# Designing a Minibinder for Dihydroneopterin Aldolase

The target is dihydroneopterin aldolase from Rhodocyclales.

Target sequence: MNQIFIENIRAQAQVGIYPEELTVSQPVVLSLWLGIHGRAARSDRIEDTIDYAVLVARVRSALSKRRFGLLEHLAEHLTGLIFDEFRPLSVELSVHKPDVLPEVGRVGVMIARELEQHISTARAPRYETA

Starting binder sequence: SNMTEEDKKKLKEFEKKVEELKKKNPDKAEEAKDFFETLLKMGESIATVLYLAIFFAAMILRALAQ

Predicted complex (target, then binder):
Amino acid sequence: MNQIFIENIRAQAQVGIYPEELTVSQPVVLSLWLGIHGRAARSDRIEDTIDYAVLVARVRSALSKRRFGLLEHLAEHLTGLIFDEFRPLSVELSVHKPDVLPEVGRVGVMIARELEQHISTARAPRYETA
Amino acid sequence: SNMTEEDKKKLKEFEKKVEELKKKNPDKAEEAKDFFETLLKMGESIATVLYLAIFFAAMILRALAQ
Repeated sequence: MNQIFIENIRAQAQVGIYPEELTVSQPVVLSLWLGIHGRAARSDRIEDTIDYAVLVARVRSALSKRRFGLLEHLAEHLTGLIFDEFRPLSVELSVHKPDVLPEVGRVGVMIARELEQHISTARAPRYETA
Repeated sequence: SNMTEEDKKKLKEFEKKVEELKKKNPDKAEEAKDFFETLLKMGESIATVLYLAIFFAAMILRALAQ
């Protein structure tokens, strides 16, 4: 299994639970490592891999469409979106807020998930109801 | 707009893929249009926007066919 990686994607996101965060976008930094089949290395065809320009643009677009309370939920949402649309074998995702608190460098979340784990989680009951 | 003849052809291609998406999943068709518009707002060139949007729409159509 090969990995494509894209580090330090800069994006704007509405994230946070504090009142001053509810209506503003703030910078987040994301890094992704995606497991892929080795087909692209043999075929030299774009269709046999993940187009990183499309992926980066999709991530930024997805973050612009809604707000998140927790950074962990933002990370979970993106992980699900990436599995569903780009169909990697695995996702490792890191997201952090740069310089968000005095005397704290960054605050972040990391997810590591295999496709099989994603499928199992997607079939489990979800209790995110009104 | 500064669209070349090649850009106009690609725009028609994108619109065709959005119509295909509408038949299979209207929400995904709306997402593809929104993606196209978001890229334009980000200041990407029309050629770049068309490449990314067509690829995204095609990728979603392929995913829906499985």

All structures and binding effects described here are computed predictions, not measurements.

## The aromatic side chains of helices 2 and 3

Round 1 assesses changing the binder's phenylalanine 35 to tyrosine. Predicted verdict: a loss. The edit adds a hydroxyl to a ring on helix 2, but neither version can be placed reliably on the target, so contacts cannot explain the result.

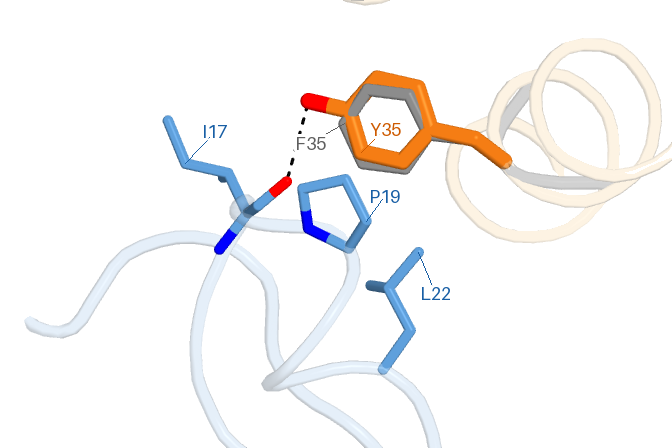
Phenylalanine 35 to tyrosine, with the old binder overlaid on the new pose, the old side chain gray, the new one orange, and target Ile17, Pro19 and Leu22 blue. In every panel, a dashed line is a polar contact in that particular model; the text counts only contacts that most of the models share.

Round 2 changes phenylalanine 55 to tyrosine, and the predicted binding outlook is neutral. With the extra hydroxyl on helix 3 instead, the binder's placement is still uncertain. The starting sequence remains the best design so far.

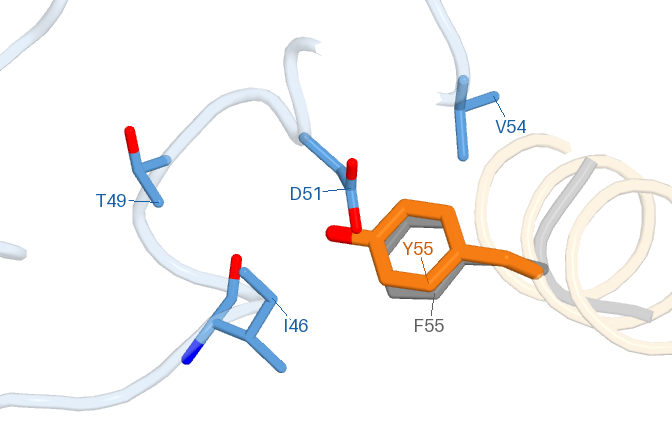
Phenylalanine 55 to tyrosine, with target Ile46, Thr49, Asp51 and Val54.

In round 3, with phenylalanine 56 changed to leucine, affinity is expected to increase. The binder now takes a well-defined position, with Leu56 on helix 3 nestled against target Val54, Arg58 and Phe86. A smaller, branched hydrophobe probably fits this patch better than a rigid ring. The edit is carried forward.

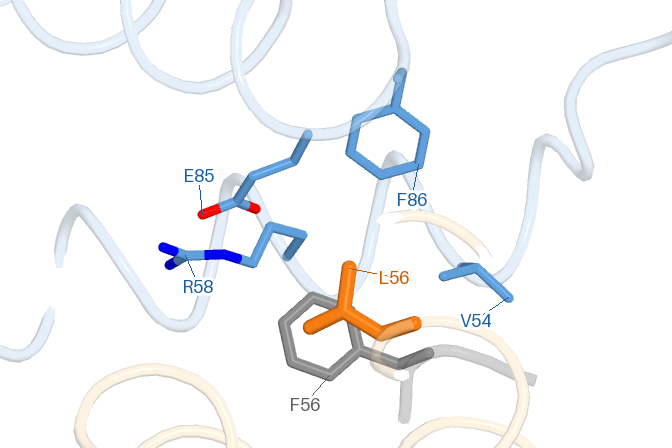
Phenylalanine 56 to leucine, with target Val54, Arg58, Glu85 and Phe86.

## The central patch and its surroundings

Round 4 pairs aspartate 34 to glutamate with phenylalanine 35 to leucine. In brief, the prediction is far worse. In the best design so far, Asp34 lies against target Lys65, while Phe35 covers target Ala57, Arg58 and Ser61. The variant has no dependable placement. Leucine may cover too little of that surface, but the two edits cannot be judged separately.

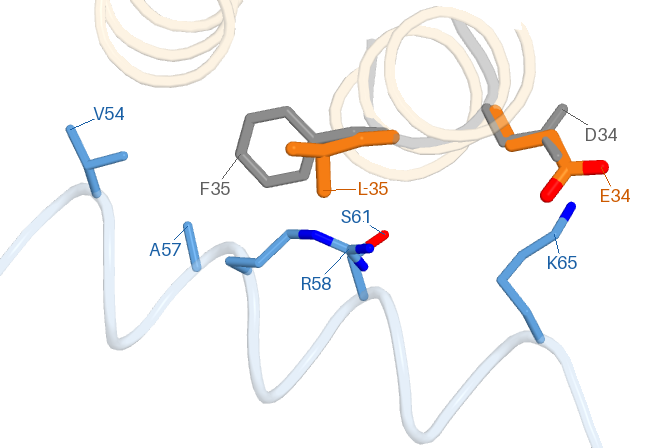
Phenylalanine 35 to leucine and aspartate 34 to glutamate, overlaid on the earlier pose, with target Ala57, Arg58, Ser61 and Lys65.

Round 5 evaluates leucine 39 to serine. Computed verdict: a loss. Leu39 on helix 2 only grazes target Ala57, and serine makes no lasting contact, although binder Met42 now reaches target Arg60. Leucine may help by sheltering the interface edge or stabilizing its own helix, both of which serine would do poorly.

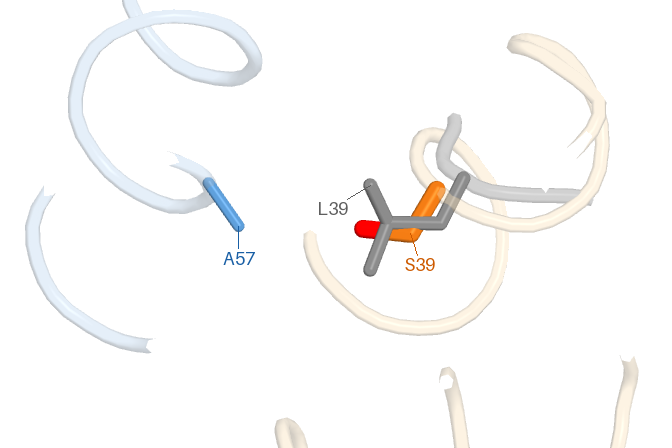
Leucine 39 to serine, with target Ala57.

For round 6, isoleucine 60 to arginine, the modelled binding outlook is strongly negative. Ile60 on helix 3 rests against target Glu85, whereas the arginine variant finds no convincing position. A nearby acid does not guarantee a salt bridge: this site may need compact packing against the glutamate's carbon atoms.

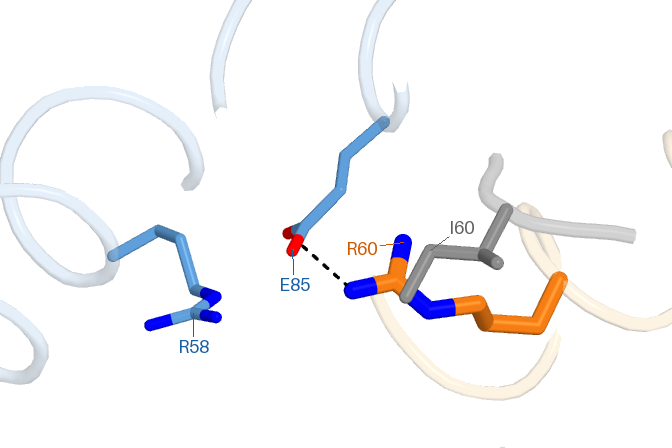
Isoleucine 60 to arginine, with target Arg58 and Glu85.

When round 7 combines phenylalanine 35 to aspartate with phenylalanine 55 to glutamine, affinity is predicted to decrease. Two rings disappear, Phe35 from target Ala57, Arg58 and Ser61, and Phe55 from target Ile46, Asp51 and Val54, and the binding mode becomes uncertain. Burying a charge at position 35 could be costly, though neither edit is isolated.

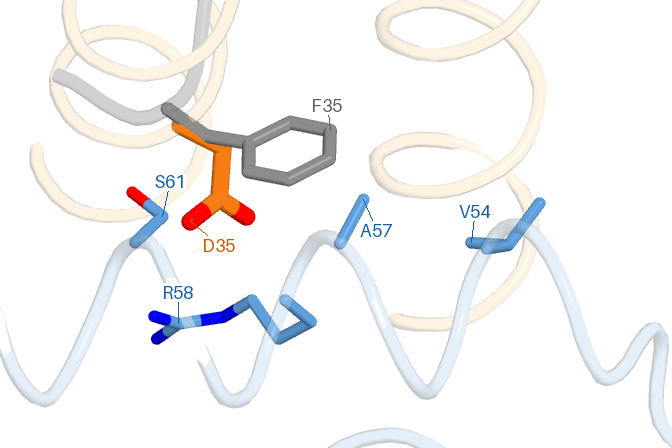
Phenylalanine 35 to aspartate, overlaid on the earlier pose, with target Val54, Ala57, Arg58 and Ser61.

Round 8 changes lysine 28 to arginine, and two words sum up the prediction: much worse. Lys28 on helix 2 forms salt bridges with target Asp84 and Glu85, but also lies near the positive target Arg58. Arginine keeps the charge, yet the complex loses its clear arrangement. Its broader tip may fit badly among these charged groups.

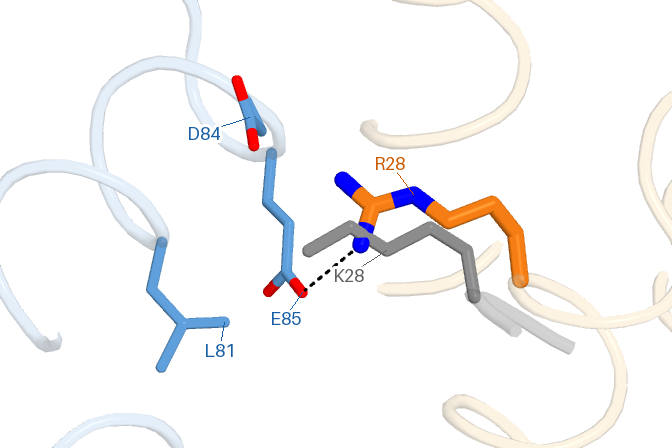
Lysine 28 to arginine, with target Leu81, Asp84 and Glu85.

Round 9 tests methionine 42 to arginine. Predicted verdict: a large loss. Met42 on helix 2 has no consistent target contact in the best design so far, and the variant cannot be positioned reliably. Repulsion from target Arg60 is conceivable, but the contacts do not explain the result.

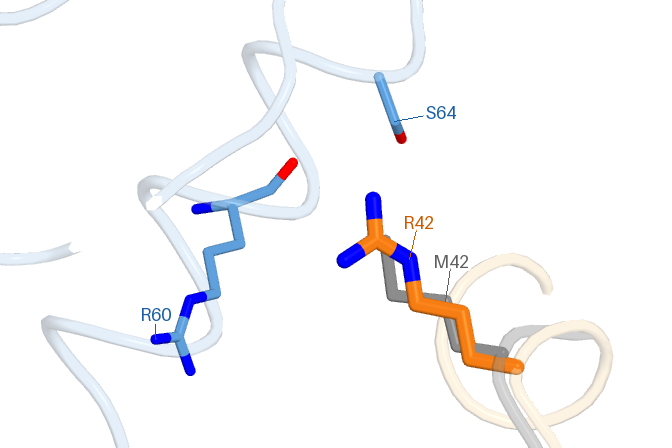
Methionine 42 to arginine, overlaid on the earlier pose, with target Arg60 and Ser64.

## Where helix 2 meets the target helix

In round 10, phenylalanine 35 to tryptophan has a strongly negative predicted binding outlook. Phe35 lies over target Ala57, Arg58 and Ser61, but with tryptophan no clear binding mode emerges. Aromatic character alone appears insufficient, perhaps because the double ring is too large to let the helices meet closely.

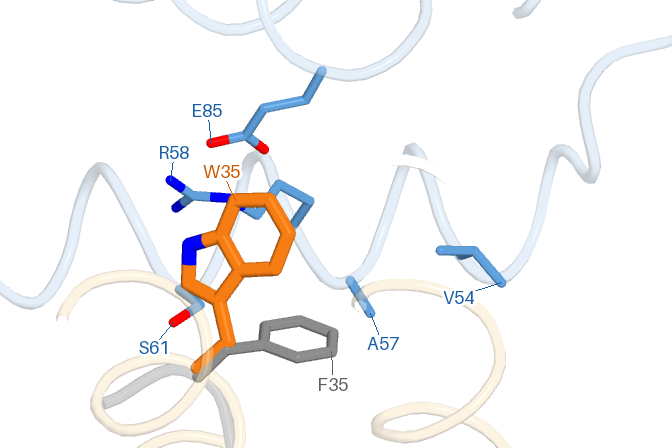
Phenylalanine 35 to tryptophan, overlaid on the earlier pose, with target Val54, Ala57, Arg58, Ser61 and Glu85.

With phenylalanine 35 changed to glutamate in round 11, affinity is expected to fall sharply. An acid could in principle pair with target Arg58, yet the variant has no trustworthy placement. The ring probably uses that arginine's hydrocarbon stem and the methyl of target Ala57, surfaces ill suited to a carboxylate.

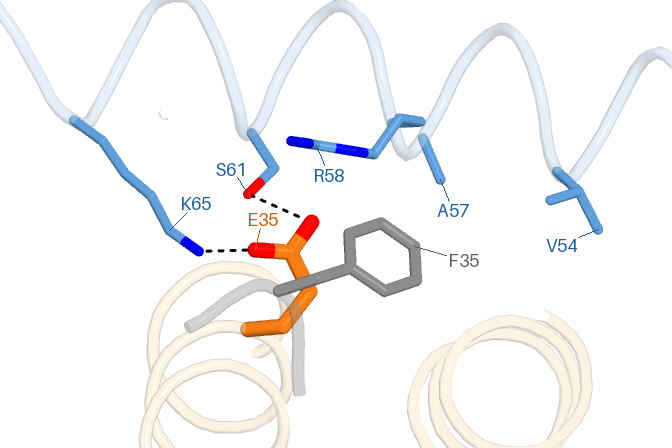
Phenylalanine 35 to glutamate, with target Val54, Ala57, Arg58, Ser61 and Lys65.

Round 12 joins lysine 28 to glycine with phenylalanine 35 to isoleucine. Put simply, the computed result is far worse. The edits remove both the amine that pairs with target Asp84 and Glu85 and the ring on the target helix, leaving the complex poorly defined. Glycine may also loosen helix 2, but each edit's share is unknown.

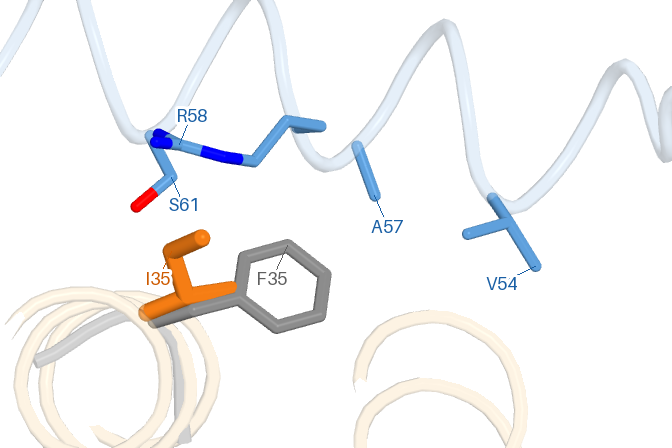
Phenylalanine 35 to isoleucine, overlaid on the earlier pose, with target Val54, Ala57, Arg58 and Ser61.

Round 13 assesses phenylalanine 35 to glutamine. Modelled verdict: a large loss. The packing against target Ala57, Arg58 and Ser61 again gives way to an uncertain placement. Since a neutral amide also fares badly, charge alone is unlikely to explain round 11, and losing the ring's shape and nonpolar surface is a plausible shared cause.

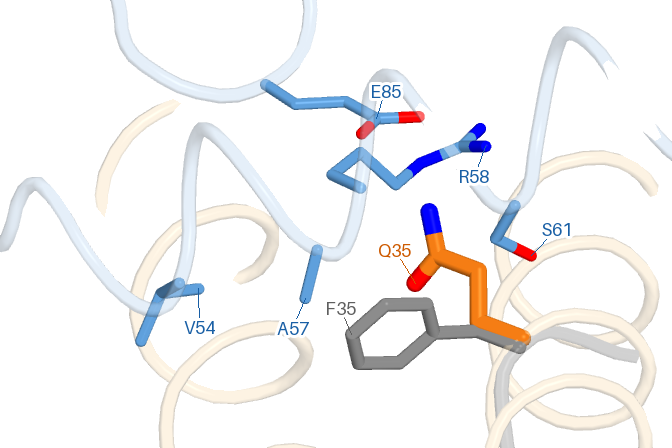
Phenylalanine 35 to glutamine, overlaid on the earlier pose, with target Val54, Ala57, Arg58, Ser61 and Glu85.

## Helix 3 and the polar rim

For alanine 63 to glutamate, in round 14, the computed binding outlook is strongly negative. Ala63 on helix 3 tucks against target Glu85 and Arg87, while the variant has no settled position. Crowding and repulsion from target Glu85 may outweigh any attraction to the arginine.

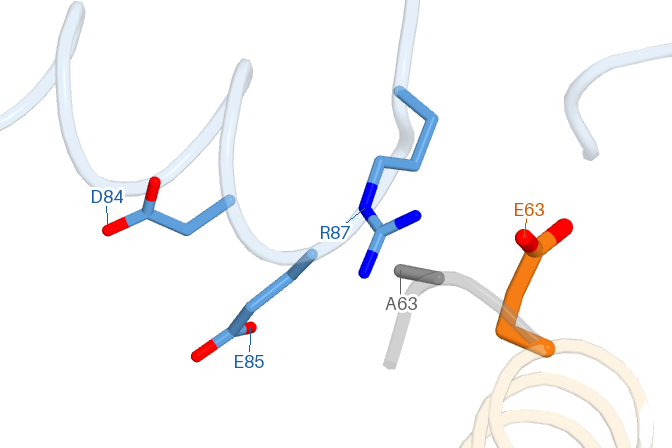
Alanine 63 to glutamate, with target Asp84, Glu85 and Arg87.

When round 15 changes phenylalanine 55 to asparagine, affinity is predicted to increase. Phe55 leans on target Ile46, Asp51 and Val54, whereas Asn55 merely brushes Val54, so added contact cannot explain the gain. A small polar group may suit the neighborhood of target Asp51 better than a bulky ring, consistent with tyrosine making little difference in round 2. Asn55 joins Leu56 in the best design so far.

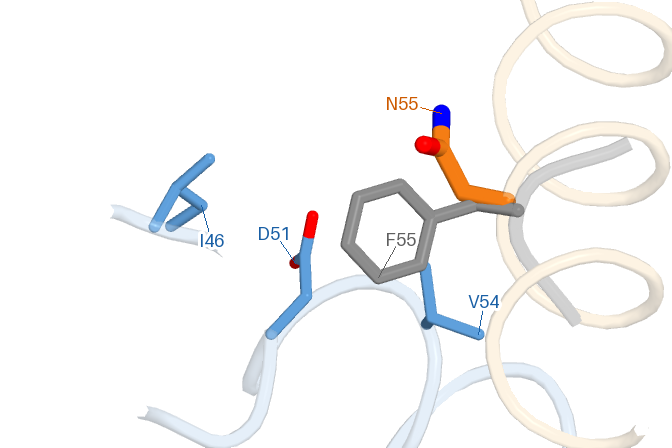
Phenylalanine 55 to asparagine, with target Ile46, Asp51 and Val54.

Round 16 combines threonine 38 to aspartate with tyrosine 51 to lysine. In a word, the prediction is neutral. Thr38 rests on target Ser61, while Asp38 hydrogen-bonds to it and forms a salt bridge with target Lys65. However, Tyr51's hydrogen bond to target Asp51 disappears, and Lys51 finds no lasting partner. The effects may cancel, and neither edit is kept.

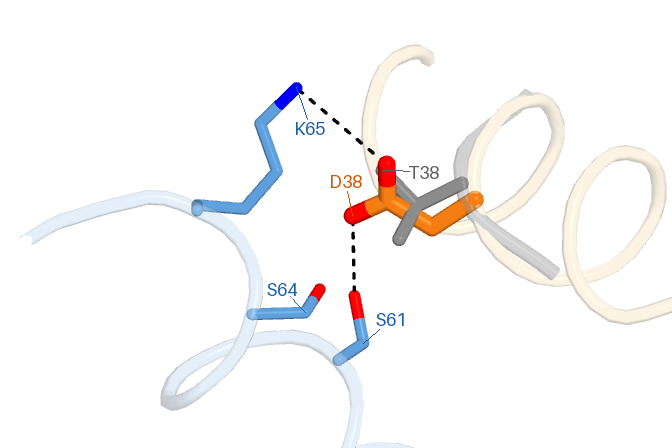
Threonine 38 to aspartate, with target Ser61, Ser64 and Lys65.

Round 17 evaluates arginine 62 to lysine. Predicted verdict: a large loss. Arg62 on helix 3 makes only glancing contact with target Glu47, yet with lysine the binder's placement becomes unreliable. Arginine's reach may matter, but so light a contact does not account for the size of the effect.

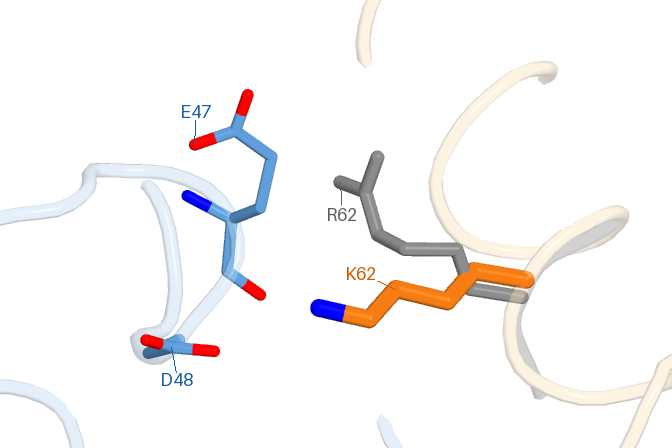
Arginine 62 to lysine, overlaid on the earlier pose, with target Glu47 and Asp48.

Round 18 pairs lysine 28 to alanine with methionine 59 to serine, and the predicted binding outlook is strongly positive. Ala28 gives up the salt bridges to target Asp84 and Glu85, while Ser59 trades methionine's packing against target Phe86 for a hydrogen bond to the backbone of target Glu85. Elsewhere, binder Asp27 now meets target Tyr127, and binder Gln66 hydrogen-bonds to target Arg87. Smaller side chains may let this edge settle closer, with alanine supporting the helix better than glycine would. Neither edit can be credited alone, and both are kept.

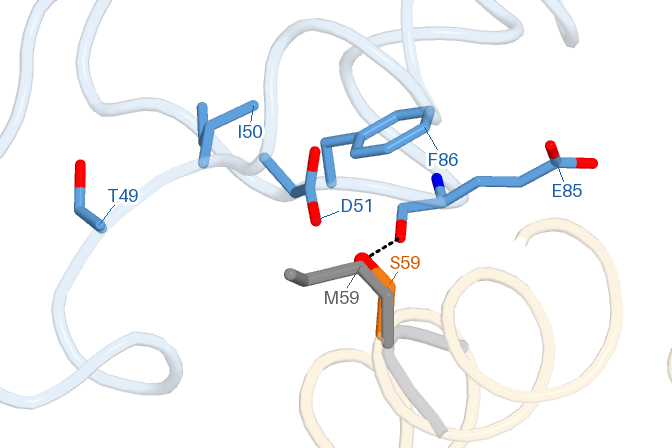
Methionine 59 to serine, with target Thr49, Ile50, Asp51, Glu85 and Phe86.

## The whole interface

The best design overall comes from round 18 and is predicted to bind far better than the start. It carries lysine 28 to alanine, phenylalanine 55 to asparagine, phenylalanine 56 to leucine and methionine 59 to serine, and its interface is modelled with confidence.

Final binder sequence: SNMTEEDKKKLKEFEKKVEELKKKNPDAAEEAKDFFETLLKMGESIATVLYLAINLAASILRALAQ

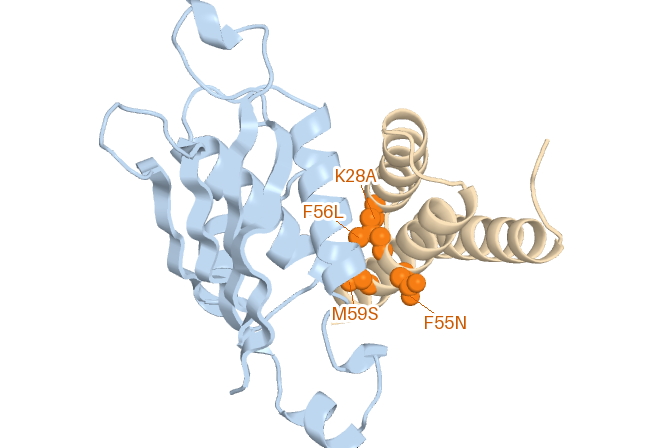
The final complex, with the target pale blue, the binder pale orange and the side chains that differ from the start as orange spheres.

The predictions favor a closely fitted hydrophobic center. Binder Phe35 covers target Ala57, Arg58 and Ser61, binder Leu56 meets target Val54, Arg58 and Phe86, and binder Leu52, which is never varied, lies against target Ala53, Val54 and Ala57. Shape appears decisive: every variant replacing Phe35 ranks lower, yet leucine outranks phenylalanine at position 56.

Around this center, the favored design makes polar links. Binder Glu31 and Asp34 form salt bridges with target Arg58 and Lys65, respectively, while binder Tyr51, Ser59 and Gln66 hydrogen-bond to target Asp51, the Glu85 backbone and Arg87. The predictions also prefer modest side chains at the binder's rim: Asn55, Ala63 and, as a pair, Ala28 and Ser59.

Finally, they favor keeping binder Leu39, Ile60 and Arg62, and avoiding arginine at positions 28, 42 and 60 or glutamate at 63. On this target, a nearby opposite charge is not reason enough to introduce a long charged side chain, and a residue with little direct contact is not necessarily free to change.